# Fitting a nanobody to a helical patch of a dephospho-CoA kinase-related protein

A surface that mixes small nonpolar side chains with charged and polar ones poses a chemical problem: a binder must cover the greasy parts while replacing the hydrogen bonds that the polar parts lose to desolvation. The target here was a dephospho-CoA kinase/protein folding accessory domain-containing protein from Gammaproteobacteria, possibly just one domain of it, and the binder was a 113-residue nanobody. Every structure and binding outcome below came from computation rather than experiment.

Target sequence: MKKVIRRKNPWVKGKPAQIHIEIVPHNPNWLIQFNEQKSLIQNALSDIALSIEHIGSTAVAGLAAKPIIDIDLIIENPKDESSYIPQLEALGYELIIREPSWYQHRMLKLSNPMVNLHVFGKKLSRTLAPPIIQAMVNNTS

Starting nanobody: QVQLQESGGGLVQAGGSLRLSCAASGNLLSLGNMGWYRQAPGKEREFVAAILTSGKIYYADSVKGRFTISRDNAKNTVYLQMNSLKPEDTAVYYCASVQLGYWGQGTQVTVSS

Computed backbone of the complex, before any changes:
Amino acid sequence: MKKVIRRKNPWVKGKPAQIHIEIVPHNPNWLIQFNEQKSLIQNALSDIALSIEHIGSTAVAGLAAKPIIDIDLIIENPKDESSYIPQLEALGYELIIREPSWYQHRMLKLSNPMVNLHVFGKKLSRTLAPPIIQAMVNNTS
Amino acid sequence: QVQLQESGGGLVQAGGSLRLSCAASGNLLSLGNMGWYRQAPGKEREFVAAILTSGKIYYADSVKGRFTISRDNAKNTVYLQMNSLKPEDTAVYYCASVQLGYWGQGTQVTVSS
Repeated sequence: MKKVIRRKNPWVKGKPAQIHIEIVPHNPNWLIQFNEQKSLIQNALSDIALSIEHIGSTAVAGLAAKPIIDIDLIIENPKDESSYIPQLEALGYELIIREPSWYQHRMLKLSNPMVNLHVFGKKLSRTLAPPIIQAMVNNTS
Repeated sequence: QVQLQESGGGLVQAGGSLRLSCAASGNLLSLGNMGWYRQAPGKEREFVAAILTSGKIYYADSVKGRFTISRDNAKNTVYLQMNSLKPEDTAVYYCASVQLGYWGQGTQVTVSS
């Protein structure tokens, strides 16, 4: 008898509505917005935040991109959500994705400025897209 | 210019209670989500509690069940009711508008054994 294997649902609040966001010319304010968010996150998490890095297309000067700031936040133990989720939600971030099978990944979203905040454990090497982002690319492109 | 001023700290014996107040110089609702943090000597500042504009409330695990955060918008004040105090609660307590990065100057709480 063939066993049915189901992928766990990564969406904390259900799959979000599809929203079209245009690619725009590079905006120098993206770096400023990143630095403001980095400062707020660092102040809110103190020594819990091991690394806060601007990633993705908005981190590349001169590259046209969707105006969504992608940030990698590295902490010791993303599984311990009570240690960091409350502080991030107080900043206005909302937990949207939980993918424990992929480097204990969580993704939180900020609406203004638009930010995707990716939380990973200490040993992340950023070489592959998260599985849920890969599925979104396959469905929307 | 928005200012946050904490009050209500002091010396209290273990098992006692204190109520901290955080008065905002402007409209409290314009400050967004509010929080309490604390810093003990030689330690990093740590999260204590937050109250969101939606009414959602968070506590650090170490204070859950003993501390209560609340907000009175008419008085432009955020409160932290601290019950069953322990010596490890000794710290300077700070009120913050965390989204705007505004912090009070702090109020000392000292819990004797």

Numbering runs sequentially along each chain and follows no antibody scheme. In the starting model, the nanobody's CDR loops gathered around a helical stretch of the target bearing P86, E89, A90 and L91. Its framework also reached that stretch, along with target N43, A44, S46, D47 and S82. Each design was made from the running best, initially the starting nanobody, and every mutation was in the binder.

## Design 1: Y58R

Y58, in CDR2, packed against target P86 and E89 and hydrogen-bonded to E89. With Y58R in place, the nanobody was predicted to bind more loosely.

No reliable pose emerged. Arginine can pair with glutamate, but its flexible chain was probably a poor substitute for a ring lying against proline.

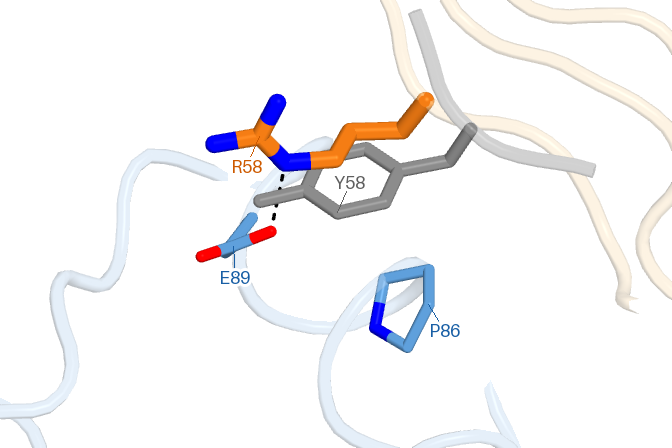
Y58R beside target P86 and E89, with the old side chain gray, the new one orange and target residues blue. Throughout, dashed lines are the polar contacts of just the one model drawn; the description keeps to bonds found in a majority of the models.

## Design 2: N33L

N33, in CDR1, packed on target A90 and hydrogen-bonded to its backbone. Compared with the running best, the N33L binder showed a loss of predicted affinity.

Its placement was uncertain. Leucine is about the size of asparagine, but its side chain cannot hydrogen-bond, so it may have left the target's backbone without a partner.

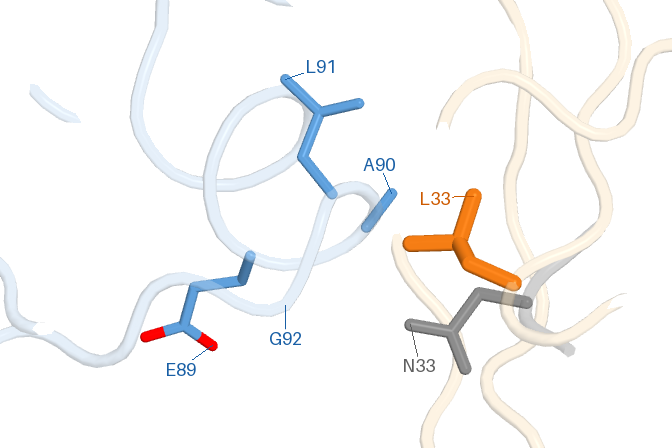
N33L laid onto the earlier pose, near target E89, A90, L91 and G92.

## Design 3: L52D and G101V

L52, in CDR2, rested on target A90, while G101, in CDR3, only grazed target L40. The double mutant looked like a large step backward in the predictions.

The complex could not be modelled with confidence. Aspartate would put a charge against a methyl group, and valine would add bulk while restricting the backbone. Either could have been responsible.

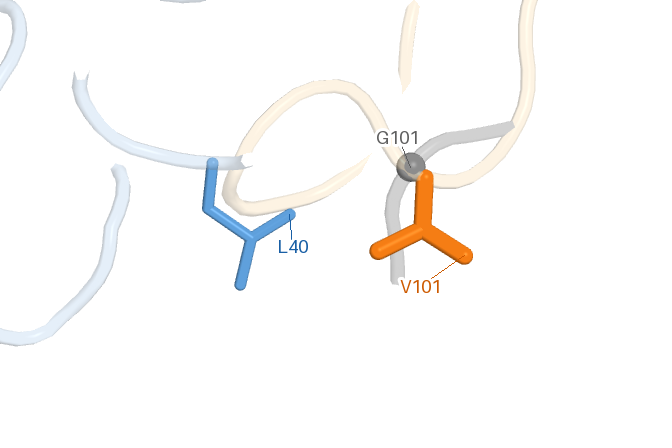
G101V laid onto the earlier pose, near target L40.

## Design 4: N33S and Y58F

These mutations changed two hydrogen-bonding residues: N33, which bonded to the backbone of target A90, and Y58, which bonded to target E89. The expected effect on affinity was strongly detrimental.

No dependable pose was found. Serine may have been too short to reach the backbone, and phenylalanine kept the ring but lacked the hydroxyl. Their separate costs remained unknown.

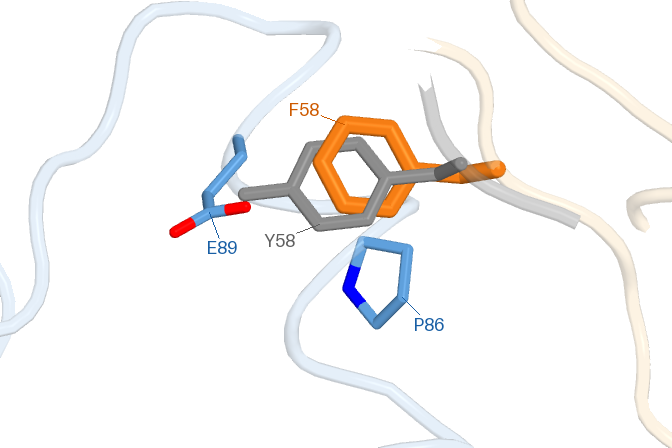
Y58F beside target P86 and E89.

## Design 5: V98S

V98, in CDR3, packed against target A90. The model said that V98S greatly weakened the interface.

The binding geometry was left unresolved. Serine offers little nonpolar surface, and an alanine methyl group cannot repay the cost of desolvating a hydroxyl, which plausibly explained the loss.

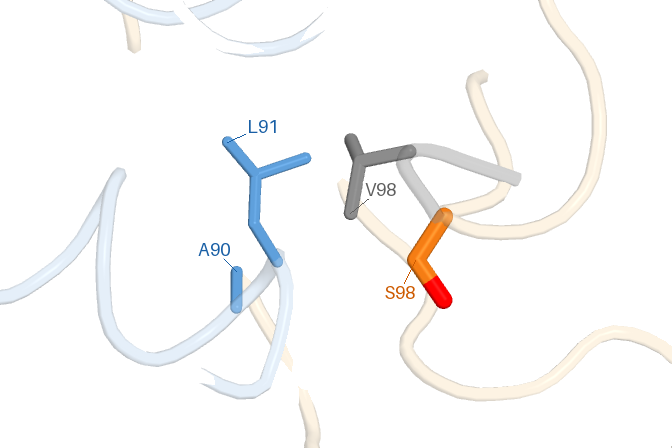
V98S laid onto the earlier pose, near target A90 and L91.

## Design 6: Y58D

Here aspartate replaced the tyrosine that lay across target P86 and E89. Once Y58D was introduced, predicted binding became much looser.

The variant had no trustworthy pose. Aspartate removed the ring and would bring a negative charge toward E89, so lost packing and repulsion probably acted together.

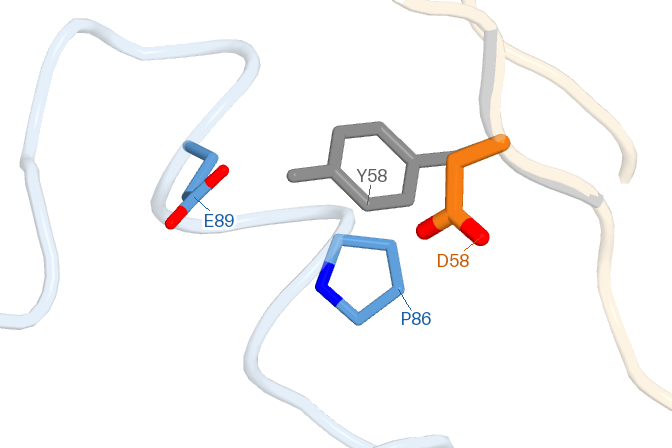
Y58D laid onto the earlier pose, near target P86 and E89.

## Design 7: Q99Y

Q99, in CDR3, packed on target L91 and hydrogen-bonded to its backbone. Relative to the running best, the Q99Y binder showed a large drop in computed affinity.

It could not be placed reliably. Tyrosine often packs well against leucine, but its rigid ring may not have fitted where the slimmer glutamine lay.

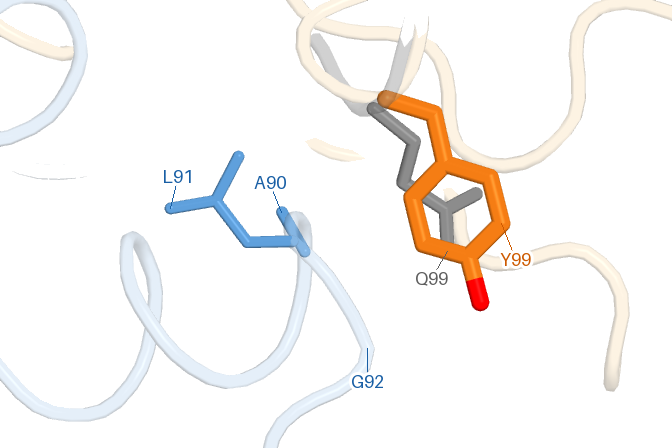
Q99Y laid onto the earlier pose, near target A90, L91 and G92.

## Design 8: L29A and Y58H

L29, in CDR1, made no consistent target contact, whereas Y58 met both P86 and E89. In the predictions, this mutant looked like a large improvement, and it became the running best.

A29 also lacked steady contacts, while H58 retained the packing on P86 and E89 and the hydrogen bond to E89. Elsewhere, binder R45 gained a backbone hydrogen bond to target S46, binder E44 lost its bond to S46, and binder Q99 lost its bond to the L91 backbone.

Histidine's smaller polar ring may have let the nanobody settle more comfortably, or alanine may have altered CDR1. Neither mutation was tested alone, so neither could take the credit, and both were carried forward.

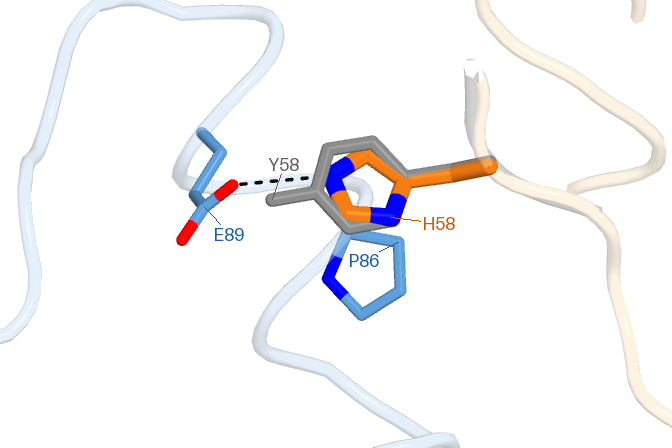
Y58H beside target P86 and E89.

## Design 9: I57T

I57 sat in CDR2 between K56 and H58 and had no lasting contact with the target. The predicted effect of I57T on affinity was severely detrimental.

No convincing pose resulted, and direct contacts did not explain the loss. Isoleucine may have supported the backbone that presented its two neighbours to target E89.

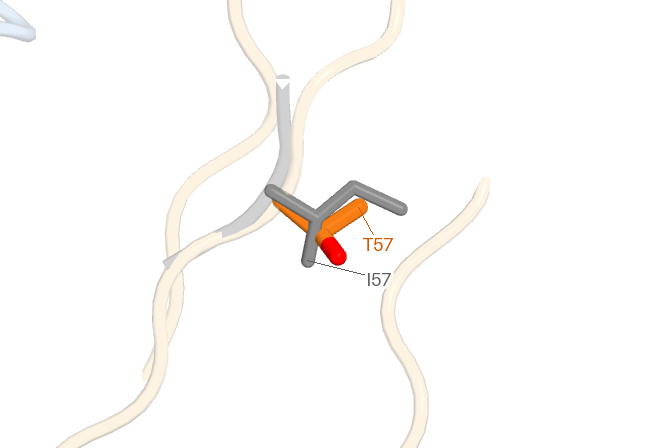
I57T laid onto the earlier pose, with no target residue close enough to be drawn.

## Design 10: N33D and H58R

N33 bonded to the backbone of target A90, and H58 lay against target P86 and E89. According to the model, this pair weakened the interface substantially.

The pose was uncertain. Unlike asparagine, charged aspartate cannot donate a side-chain hydrogen bond to a backbone carbonyl. Arginine at 58 had already fared poorly in place of tyrosine, so both mutations were plausible contributors.

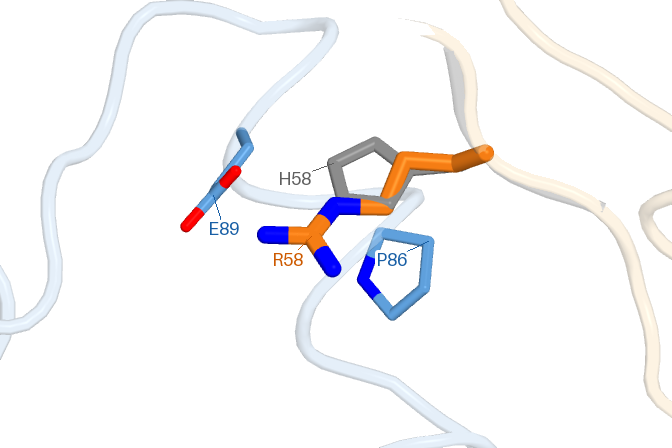
H58R laid onto the earlier pose, near target P86 and E89.

## Design 11: V98I

In the running best, V98 packed on both A90 and L91 of the target. With V98I, the nanobody was expected to bind far more loosely.

I98 still touched both residues, so the contacts alone gave no explanation. Its extra carbon may have crowded a snug space. Taken with V98S, this suggested that both size and nonpolar character mattered here.

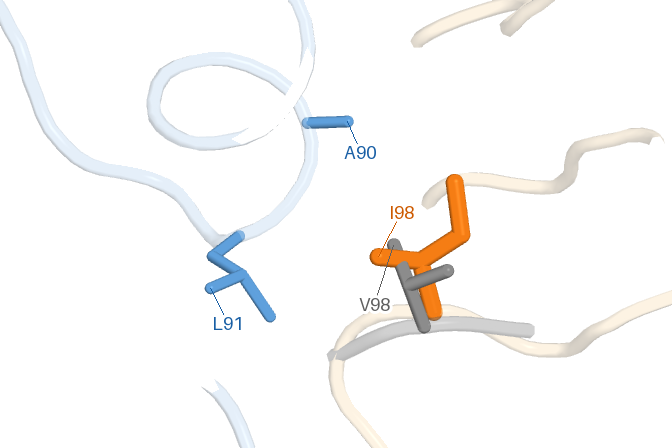
V98I beside target A90 and L91.

## Design 12: K56R and G101P

K56, in CDR2, formed a salt bridge with target E89, and G101 lightly brushed target L40. Against the running best, the double mutant showed a steep loss of predicted affinity.

No pose was well supported. Arginine preserved the charge but changed its geometry, while proline would sharply constrain CDR3. Both replacements of G101 came with another mutation, so a need for glycine remained unproven.

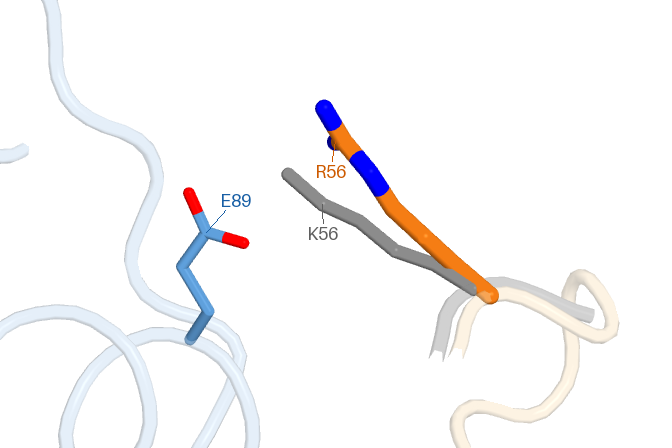
K56R laid onto the earlier pose, near target E89.

## Design 13: N33D and Q99K

N33 contacted target A90 and its backbone, while Q99 by now only packed on target L91. This mutant looked like a major setback in the calculations.

Its orientation on the target was unclear. Both mutations would put charges near nonpolar side chains, where desolvation is costly. N33D had now appeared in two losing pairs, though never alone.

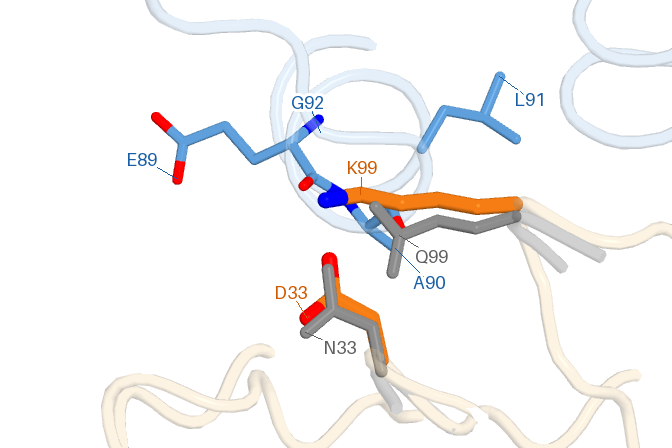
Q99K and N33D laid onto the earlier pose, near target E89, A90, L91 and G92.

## Design 14: L52V

In the running best, L52 packed against target E89 and A90. The computed effect of L52V on affinity was markedly detrimental.

V52 made only glancing contact with either residue, suggesting that it was too short. The hydrogen bonds from binder E44 to target S46 and from binder Q99 to the L91 backbone returned, while binder R45 lost its backbone bond to S46. The recovered bonds apparently did not compensate.

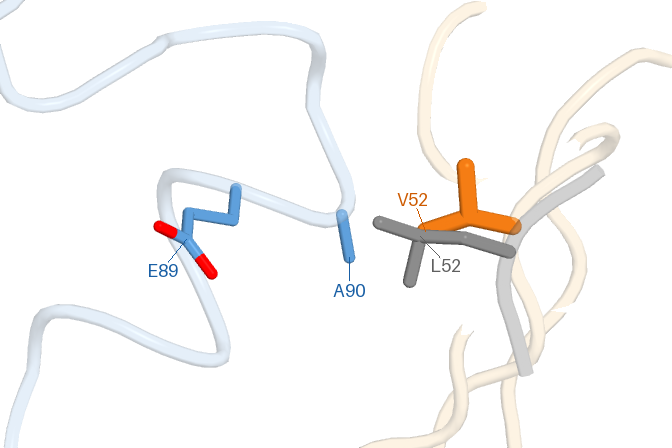
L52V beside target E89 and A90.

## Design 15: L28I and H58N

L28, in CDR1, had no steady target contact, while H58 packed on P86 and E89 and hydrogen-bonded to E89. The model indicated that these mutations greatly weakened the interface.

I28 made no steady contact either. N58 kept the hydrogen bond and the P86 contact but no longer packed on E89. This suggested that a ring supplied useful surface, although an indirect effect of L28I could not be excluded.

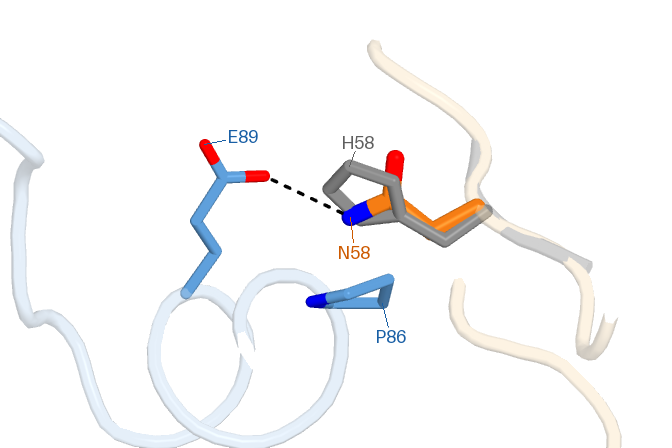
H58N beside target P86 and E89.

## Design 16: V98P

Proline replaced the CDR3 valine that packed on target A90 and L91. Once V98P was introduced, the nanobody was predicted to bind more tightly, and this design became the running best.

P98 packed only on A90. Binder N33 gained a hydrogen bond to the backbone of target E89, while binder L52 lost its packing on A90. Compact and nonpolar, proline avoided both serine's hydroxyl and isoleucine's bulk, and it may also have held CDR3 in a favorable shape.

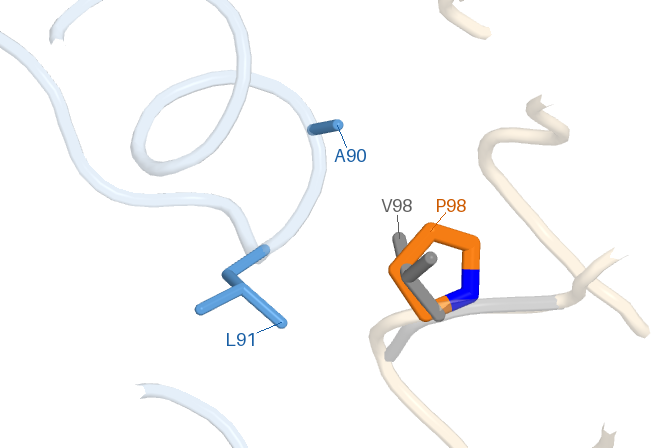
V98P beside target A90 and L91.

## The overall best design

The best design carried L29A, Y58H and V98P. It was predicted to bind far better than the start, with a confidently modelled interface.

Final nanobody: QVQLQESGGGLVQAGGSLRLSCAASGNLASLGNMGWYRQAPGKEREFVAAILTSGKIHYADSVKGRFTISRDNAKNTVYLQMNSLKPEDTAVYYCASPQLGYWGQGTQVTVSS

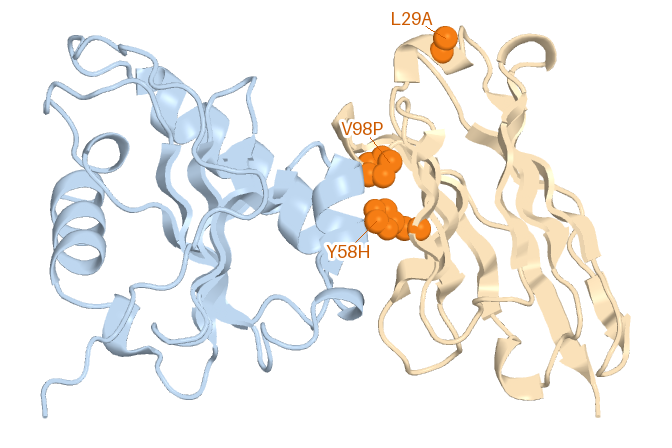
The whole final complex, with the target pale blue, the binder pale orange and the side chains that differ from the start as orange spheres.

## What this target wants from a binder

The predictions favored a close fit around target P86, E89, A90 and L91. At binder position 58, they favored a polar ring that could pack on P86 and E89 while hydrogen-bonding to E89, with histidine in the best design alongside A29. E89 also received a salt bridge from binder K56 and packing from L52, where leucine's reach seemed important.

Around target A90 and L91, the predictions favored a hydrogen-bonding amide at binder position 33, a compact nonpolar residue at 98, preferably proline, and glutamine at 99. They also favored keeping I57, despite its lack of steady contact.

The framework completed the interface, although it was never varied. Binder Y37, F47 and W103 packed on target A44, P86 and Q87, and N43, respectively. Binder R45 hydrogen-bonded to N43 and S46, E44 lay against D47, and D61 bonded to S82 while sitting near the like charge of target D80.

The predictions disfavored arginine or aspartate at 58, leucine at 33, a shorter side chain at 52, and added bulk at 98 or 99. Designs that put new charges or a hydroxyl against target A90 and L91 also fared poorly. Even conservative substitutions carried large predicted costs, so the modelled site favored precise shape as much as suitable chemistry.